Client: The target is a glutaredoxin family protein from Chloroflexota, possibly a single domain of it: MPEVILYRQAACAACGPVERFLRERGVPFVSKDIGADPQALEEFVRLGYLSTPVTVIDGTPVPGFQPKRLAQLLQRAAEREGG

The starting nanobody is: QVQLQESGGGLVQAGGSLRLSCAASGSGLEIEFWGWYRQAPGKEREFVAGIFITGTTTYADSVKGRFTISRDNAKNTVYLQMNSLKPEDTAVYYCAVWSLSLNPSVGGGNELIFYWGQGTQVTVSS

The predicted pose of the binder on its target:
Amino acid sequence: MPEVILYRQAACAACGPVERFLRERGVPFVSKDIGADPQALEEFVRLGYLSTPVTVIDGTPVPGFQPKRLAQLLQRAAEREGG
Amino acid sequence: QVQLQESGGGLVQAGGSLRLSCAASGSGLEIEFWGWYRQAPGKEREFVAGIFITGTTTYADSVKGRFTISRDNAKNTVYLQMNSLKPEDTAVYYCAVWSLSLNPSVGGGNELIFYWGQGTQVTVSS
Repeated sequence: MPEVILYRQAACAACGPVERFLRERGVPFVSKDIGADPQALEEFVRLGYLSTPVTVIDGTPVPGFQPKRLAQLLQRAAEREGG
Repeated sequence: QVQLQESGGGLVQAGGSLRLSCAASGSGLEIEFWGWYRQAPGKEREFVAGIFITGTTTYADSVKGRFTISRDNAKNTVYLQMNSLKPEDTAVYYCAVWSLSLNPSVGGGNELIFYWGQGTQVTVSS
């Protein structure tokens, strides 16, 4: 099972679409709110991105809502787990 | 709402030093993170250095040991001391912040807003 972390905040237009994409595929994830949690902000800043959402799948960040890239990384993680 | 003004850029020979400044102005300044980013022609913008409200600093590997970030809270100003400059450091340097905003029209929750300045050119000649 891949480690999936979603960095988000309240005012985040693309965060809902990412959450829906993951839930529709039965992918568990940890949600981290950078506006409410100073540790989450530090983690997010160290990734080098300038807006939420950023989805990190097994350490690989995906900024914004990129369904093809998300699917790619989730498939790759499933293959590693199976192998 | 937050305005950032960078200064201190210029032309310097390799091995030299420059000190960049970034002054913040505006209402309700609750800056949680100050950062310096840079962008060379034809390249993506990259992180250089940052300082959190806690005082914790972080640096890109390419500048560790050569660059030092510091801040003066009384002046709402952050500094980047750049030593041992190399031609590869040539870029436009941008100051940026994550600022906390308590805006009642978004439900009264904390909202972090990212602002950046117009940039200052640093050119390092060989």

Where do the two meet?

Consultant: The site combines helical target residues L41, E42, F44, V45 and R46 with loop residues Q9, A11, I34, G35, G48, Y49 and L50. Every structure and binding outcome here is computed, not measured. Numbering runs sequentially along each chain, without an antibody scheme.

Client: Each step mutates the baseline, the best nanobody so far. How does F52R+W98E rank against the start?

Consultant: Below it, in predicted binding. F52 in CDR2 lies against target E42 and V45, and W98 in CDR3 covers target L41, F44 and L50. With both rings replaced by charged groups, no reliable pose emerges. A glutamate probably suits that hydrophobic patch poorly, but either mutation could be responsible.

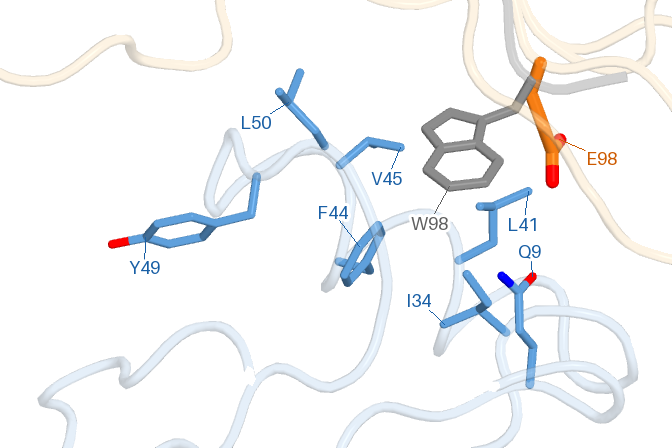
Binder W98E near target L41, F44 and L50, with the old side chain gray, the new one orange and target residues blue. Each close-up shows one of several predicted models, with close polar atoms joined by dashes; the discussion ignores those that don't recur across predictions.

Client: Would W98Y bind less well than the baseline?

Consultant: No, it is predicted to bind far better and becomes the baseline. The tyrosine keeps target L41 and F44, trades L50 for V45, and hydrogen-bonds to the target's Y49 backbone. As the pose shifts, framework Y37 leaves target L50 for G48 and a hydrogen bond to the V45 backbone, while framework F47 meets target R46. A smaller ring with a hydroxyl seems to let the whole face settle better.

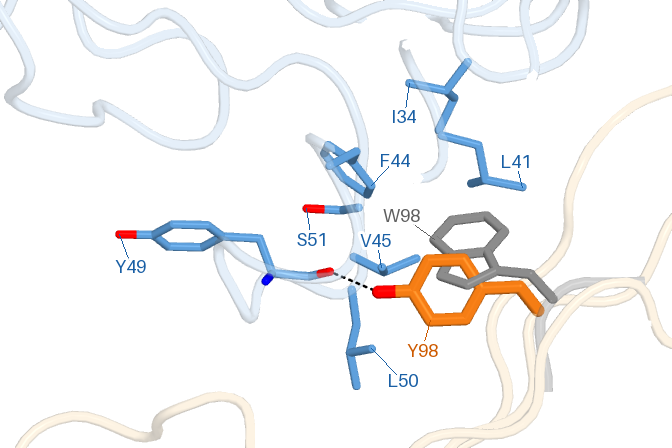
Binder W98Y with target L41, F44, V45 and Y49.

Client: Is A96W+Y98W stronger or weaker?

Consultant: Far weaker, by prediction. A96 in CDR3 only grazes target L50, and with tryptophans at both positions there is no trustworthy pose. Undoing the favorable tyrosine probably costs something, and the bulk at 96 may add crowding.

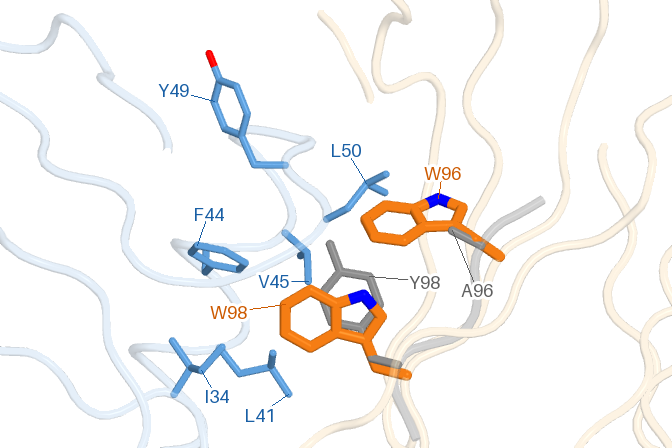
Binder Y98W and A96W with target L41, F44, Y49 and L50.

Client: Does T58I retain the baseline's binding, exceed it or fall short?

Consultant: It is predicted to fall far short. T58 in CDR2 hydrogen-bonds to target R46, whereas isoleucine merely rests against E42 and R46. On this baseline, nonpolar contact with charged residues seems a poor exchange for that bond.

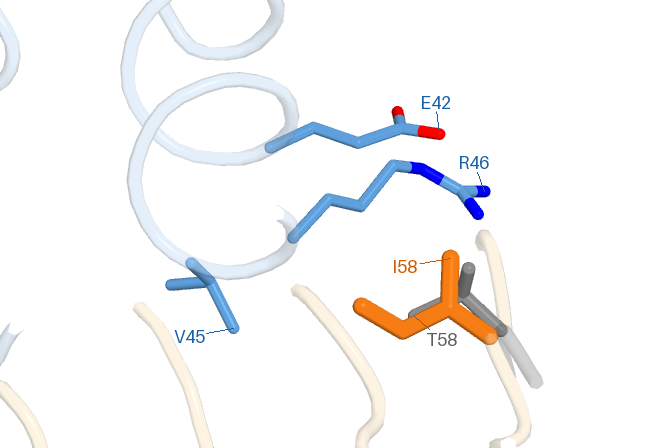
Binder T58I with target E42 and R46.

Client: Is F33L likely to reinforce the interaction?

Consultant: No, it is expected to undermine it badly. F33 in CDR1 sits on target V45, and leucine reaches both V45 and L41. Binder Y37 and F47 gain nonpolar contacts and T58 bonds to target E42, but Y37 loses its bond to the target's V45 backbone and Y98 loses target L41. The flat ring may support its neighbors better than a branched chain does.

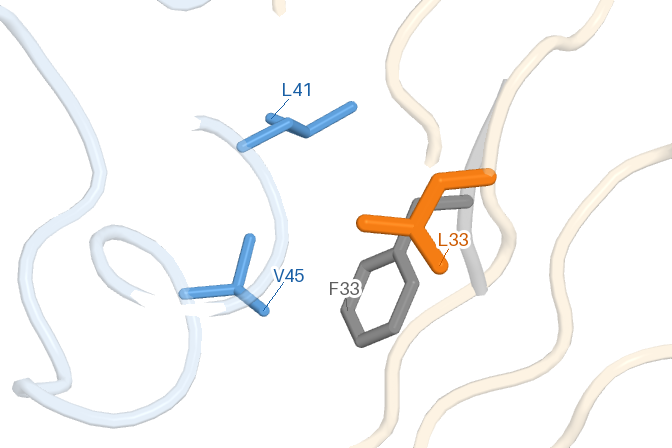
Binder F33L with target L41 and V45.

Client: Where does A96I rank?

Consultant: Far below the baseline in the predictions. Isoleucine turns alanine's glancing contact with target L50 into a full one, and framework R45 also reaches L50. These gains don't explain the drop, though this position may have little room to spare.

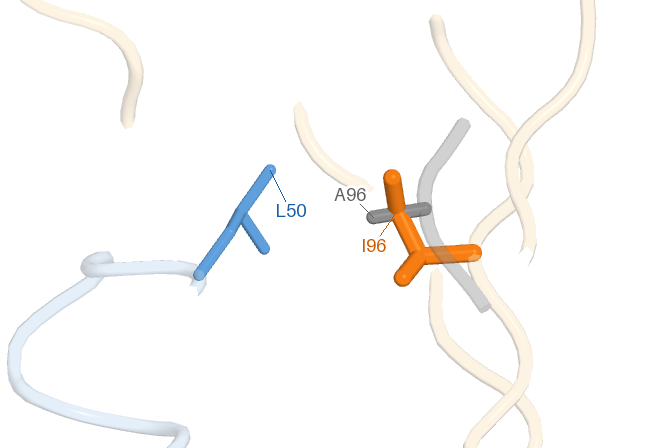
Binder A96I with target L50.

Client: Would E111S bind less well?

Consultant: No, about as well by prediction, so the baseline stays. E111 in CDR3 leans on target A11, and serine hydrogen-bonds to that residue's backbone instead. The negative charge appears dispensable.

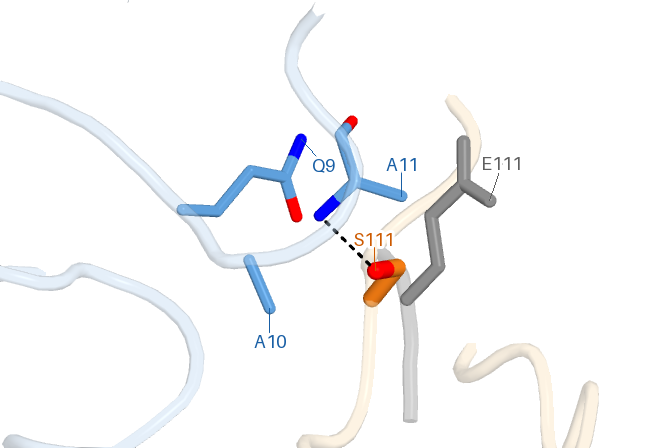
Binder E111S with target Q9, A10 and A11.

Client: Stronger or weaker for F33L+Y59F?

Consultant: Much weaker, as modelled. Leucine again spreads from target V45 to L41, with binder F47 gaining target V45 and T58 gaining target E42. Position 59 in CDR2 bonds to target R46 through its backbone, so the bond survives removal of the hydroxyl. F33L alone already does poorly and is the likelier cause.

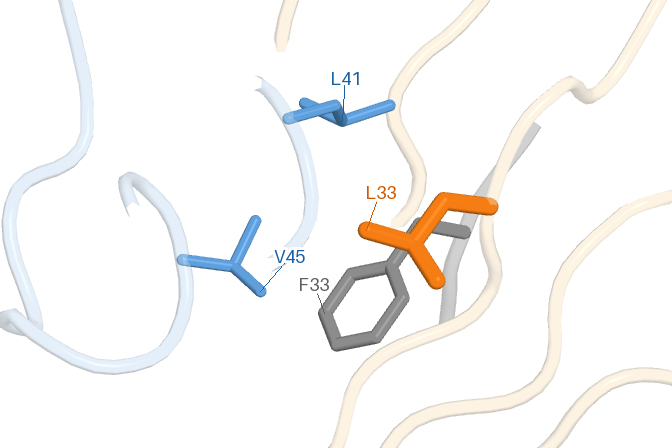
Binder F33L with target L41 and V45.

Client: How does L112Y compare with the baseline?

Consultant: It exceeds it in predicted binding and is carried forward. This CDR3 position keeps its backbone hydrogen bond to target Q9 but gives up leucine's contacts with I34 and G35. Meanwhile binder Y98 gains a hydrogen bond to target Q9, and F114 gains target V45. The benefit may therefore be indirect, through the seating of the loop.

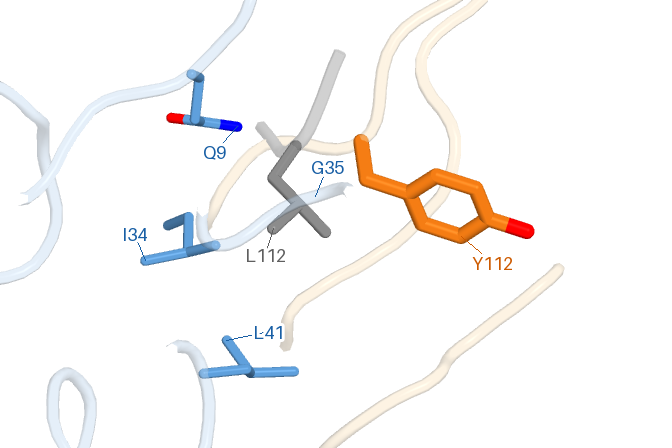
Binder L112Y with target Q9, I34, G35 and L41.

Client: Would T56R+F114N reinforce the interaction?

Consultant: No, the predictions have it undermined. T56 in CDR2 has no lasting target contact, while arginine forms a salt bridge with target E42. In CDR3, F114 spans target F44, V45 and L50, but asparagine keeps only L50, adding a bond to its backbone. The pose moves, and although binder Y98 and Y112 find new contacts, Y98 loses its bond to target Q9. The lost hydrophobic cover plausibly outweighs the polar gains.

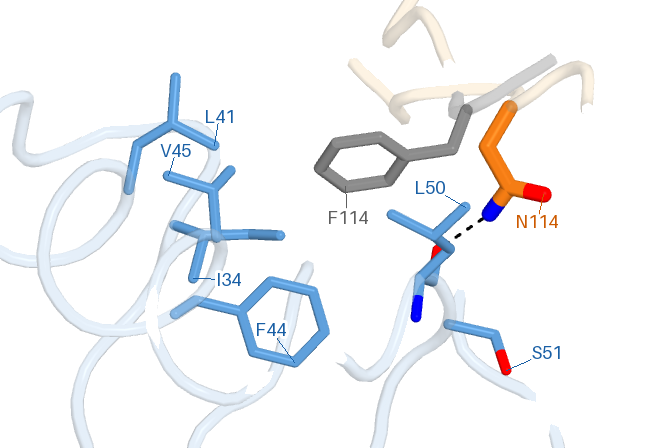
Binder F114N with target F44, V45 and L50.

Client: How should E111M be ranked?

Consultant: Level with the baseline in predicted binding, and it is not kept. Methionine touches target A11 as glutamate does. Binder F47 gains target V45, while binder R45 loses a bond to the target's G48 backbone. Position 111 seems to accept charged, polar and nonpolar side chains alike.

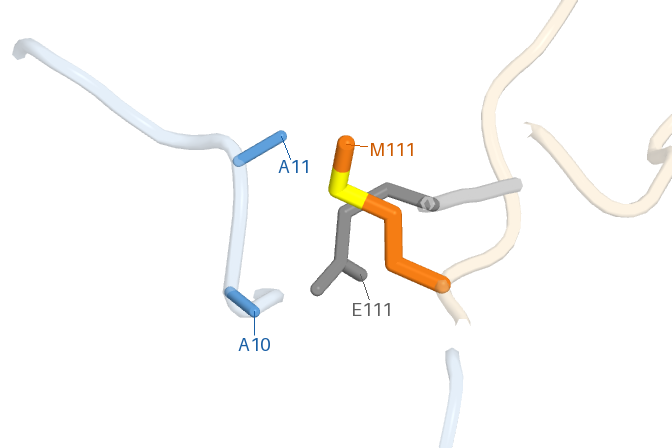
Binder E111M with target A10 and A11.

Client: Would F114N alone bind less well?

Consultant: Yes, far less well, according to the prediction. The ring's contacts with target F44, V45 and L50 give way to a hydrogen bond with the L50 backbone. The pose shifts, and binder Y98 loses target Q9, I34 and L41. The milder drop with T56R present suggests that the arginine partly compensates.

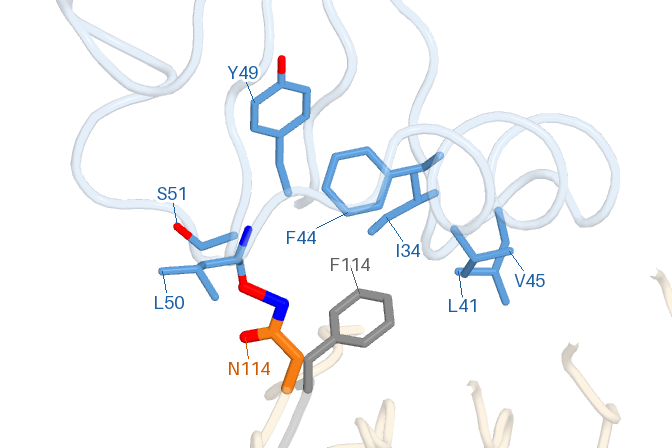
Binder F114N with target L41, F44, V45 and L50.

Client: Which word fits T58R+Y112D, stronger or weaker?

Consultant: Weaker, by a large predicted margin. Arginine swaps threonine's bond to target R46 for a salt bridge with E42. Aspartate loses the backbone bond to target Q9 and only brushes L50 and S51. In the altered pose, binder L100 and I113 reach target G35 and Q9, but Y59 loses target R46 and E111 loses target A11. Both edges of the interface are disturbed, so neither mutation can be singled out.

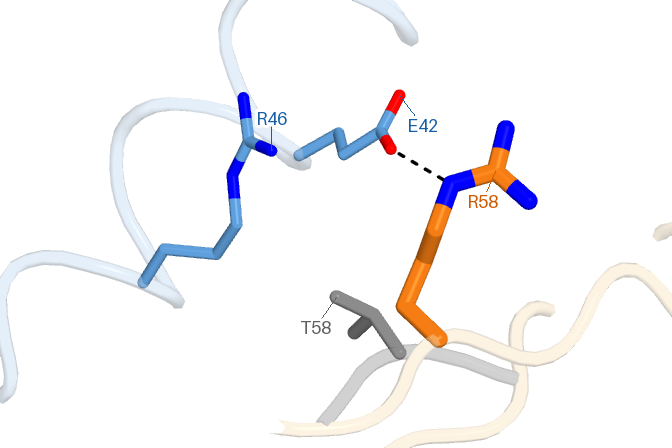
Binder T58R with target E42 and R46.

Client: Does T56R+S99V retain, exceed or fall short of the baseline's binding?

Consultant: It is computed to exceed it and becomes the baseline. R56 reaches from a previously unengaged position to form a salt bridge with target E42. Position 99 in CDR3 makes no consistent contact as serine or valine. Binder F47 gains target V45, and Y112 trades its backbone bond to target Q9 for contact with G35. The salt bridge is a plausible contributor, but valine could also help by shaping the loop.

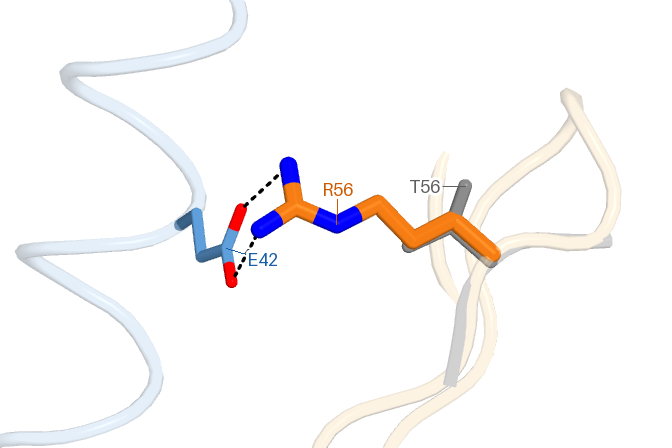
Binder T56R with target E42.

Client: Is F114Y likely to reinforce the interaction?

Consultant: No, it is predicted to weaken it. F114 now contacts target I34, F44, V45 and L50, whereas tyrosine touches L50 and S51. The pose shifts, with binder Y98 leaving target Q9 for F44, V45 and the L50 backbone, and binder F47 and A96 losing contacts. Even an added hydroxyl seems unwelcome in this hydrophobic spot.

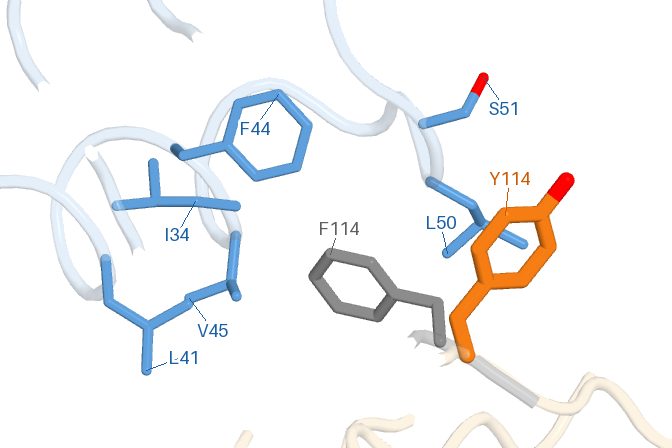
Binder F114Y with target F44, V45, L50 and S51.

Client: Where does T58I rank on this baseline?

Consultant: Level with it by prediction, so nothing changes. Isoleucine again replaces the bond to target R46 with contact against E42 and R46, and binder Y37 loses its bond to the target's V45 backbone. Yet the earlier heavy penalty is absent. Perhaps R56 now secures this edge, though the baselines also differ at 99 and 112.

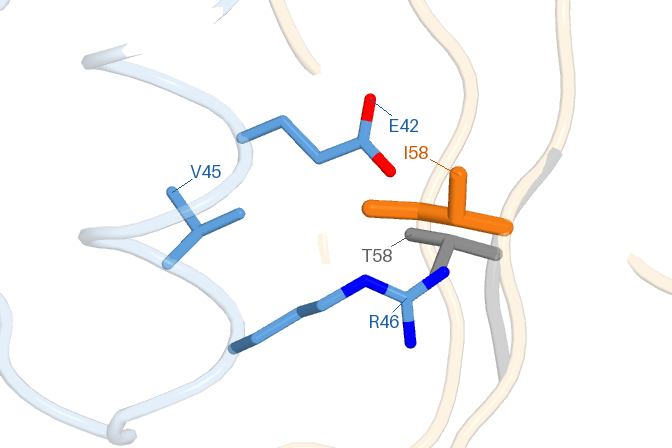
Binder T58I with target E42, V45 and R46.

Client: Would N110P+F114N bind less well?

Consultant: Yes, far less well, as computed. Proline gives CDR3 position 110 a new contact with target G35, but asparagine at 114 abandons target I34, F44 and V45, keeping L50 and bonding to its backbone. In the shifted pose, binder Y98 and Y112 gain contacts, while Y37 and A96 lose target L50 and F47 loses target V45. This resembles the other F114N results, although proline's share is unknown.

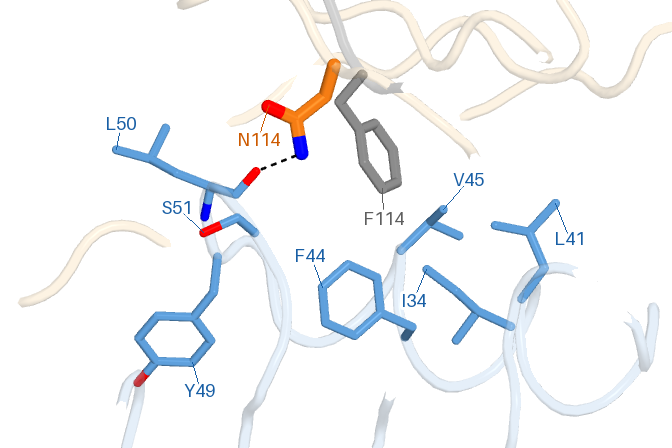
Binder F114N with target I34, F44, V45 and L50.

Client: Which design comes out best overall?

Consultant: The one carrying T56R+W98Y+S99V+L112Y, which has a confidently modelled interface and is predicted to bind far better than the start: QVQLQESGGGLVQAGGSLRLSCAASGSGLEIEFWGWYRQAPGKEREFVAGIFITGRTTYADSVKGRFTISRDNAKNTVYLQMNSLKPEDTAVYYCAVYVLSLNPSVGGGNEYIFYWGQGTQVTVSS

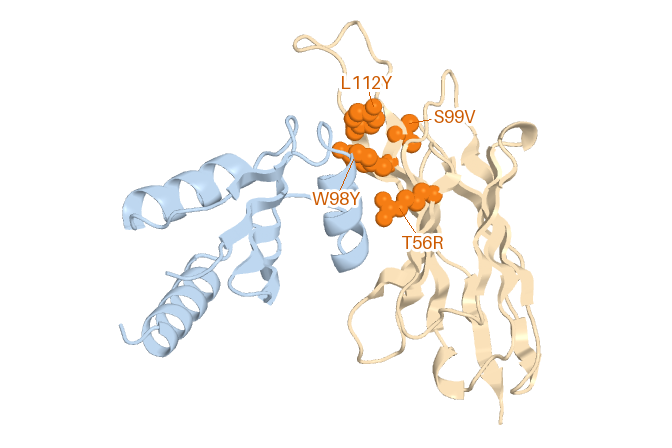
The final complex, with the target pale blue, the binder pale orange and side chains that differ from the start as orange spheres.

Client: What does this target want from a binder?

Consultant: The predictions favor aromatic cover for its hydrophobic patch. That means phenylalanine at binder 114 over target I34, F44, V45 and L50, phenylalanine at 33 on target V45, and tyrosine at 98, which touches target L41 and hydrogen-bonds to Q9. Framework Y37, F47 and W116 complete that surface, and tyrosine is preferred to leucine at 112.

At the charged edge, they favor arginine at binder 56 facing target E42, tested alongside valine at 99 in the best design. Binder T58 and the Y59 backbone bond to target R46, though the need for threonine depends on the surrounding sequence. Position 111 is permissive.

They disfavor polar groups at 114, leucine at 33, bulk at 96, and the charged pairs tried at 52 with 98 and at 58 with 112. An added contact is no assurance of better predicted binding, especially when it displaces the aromatic core.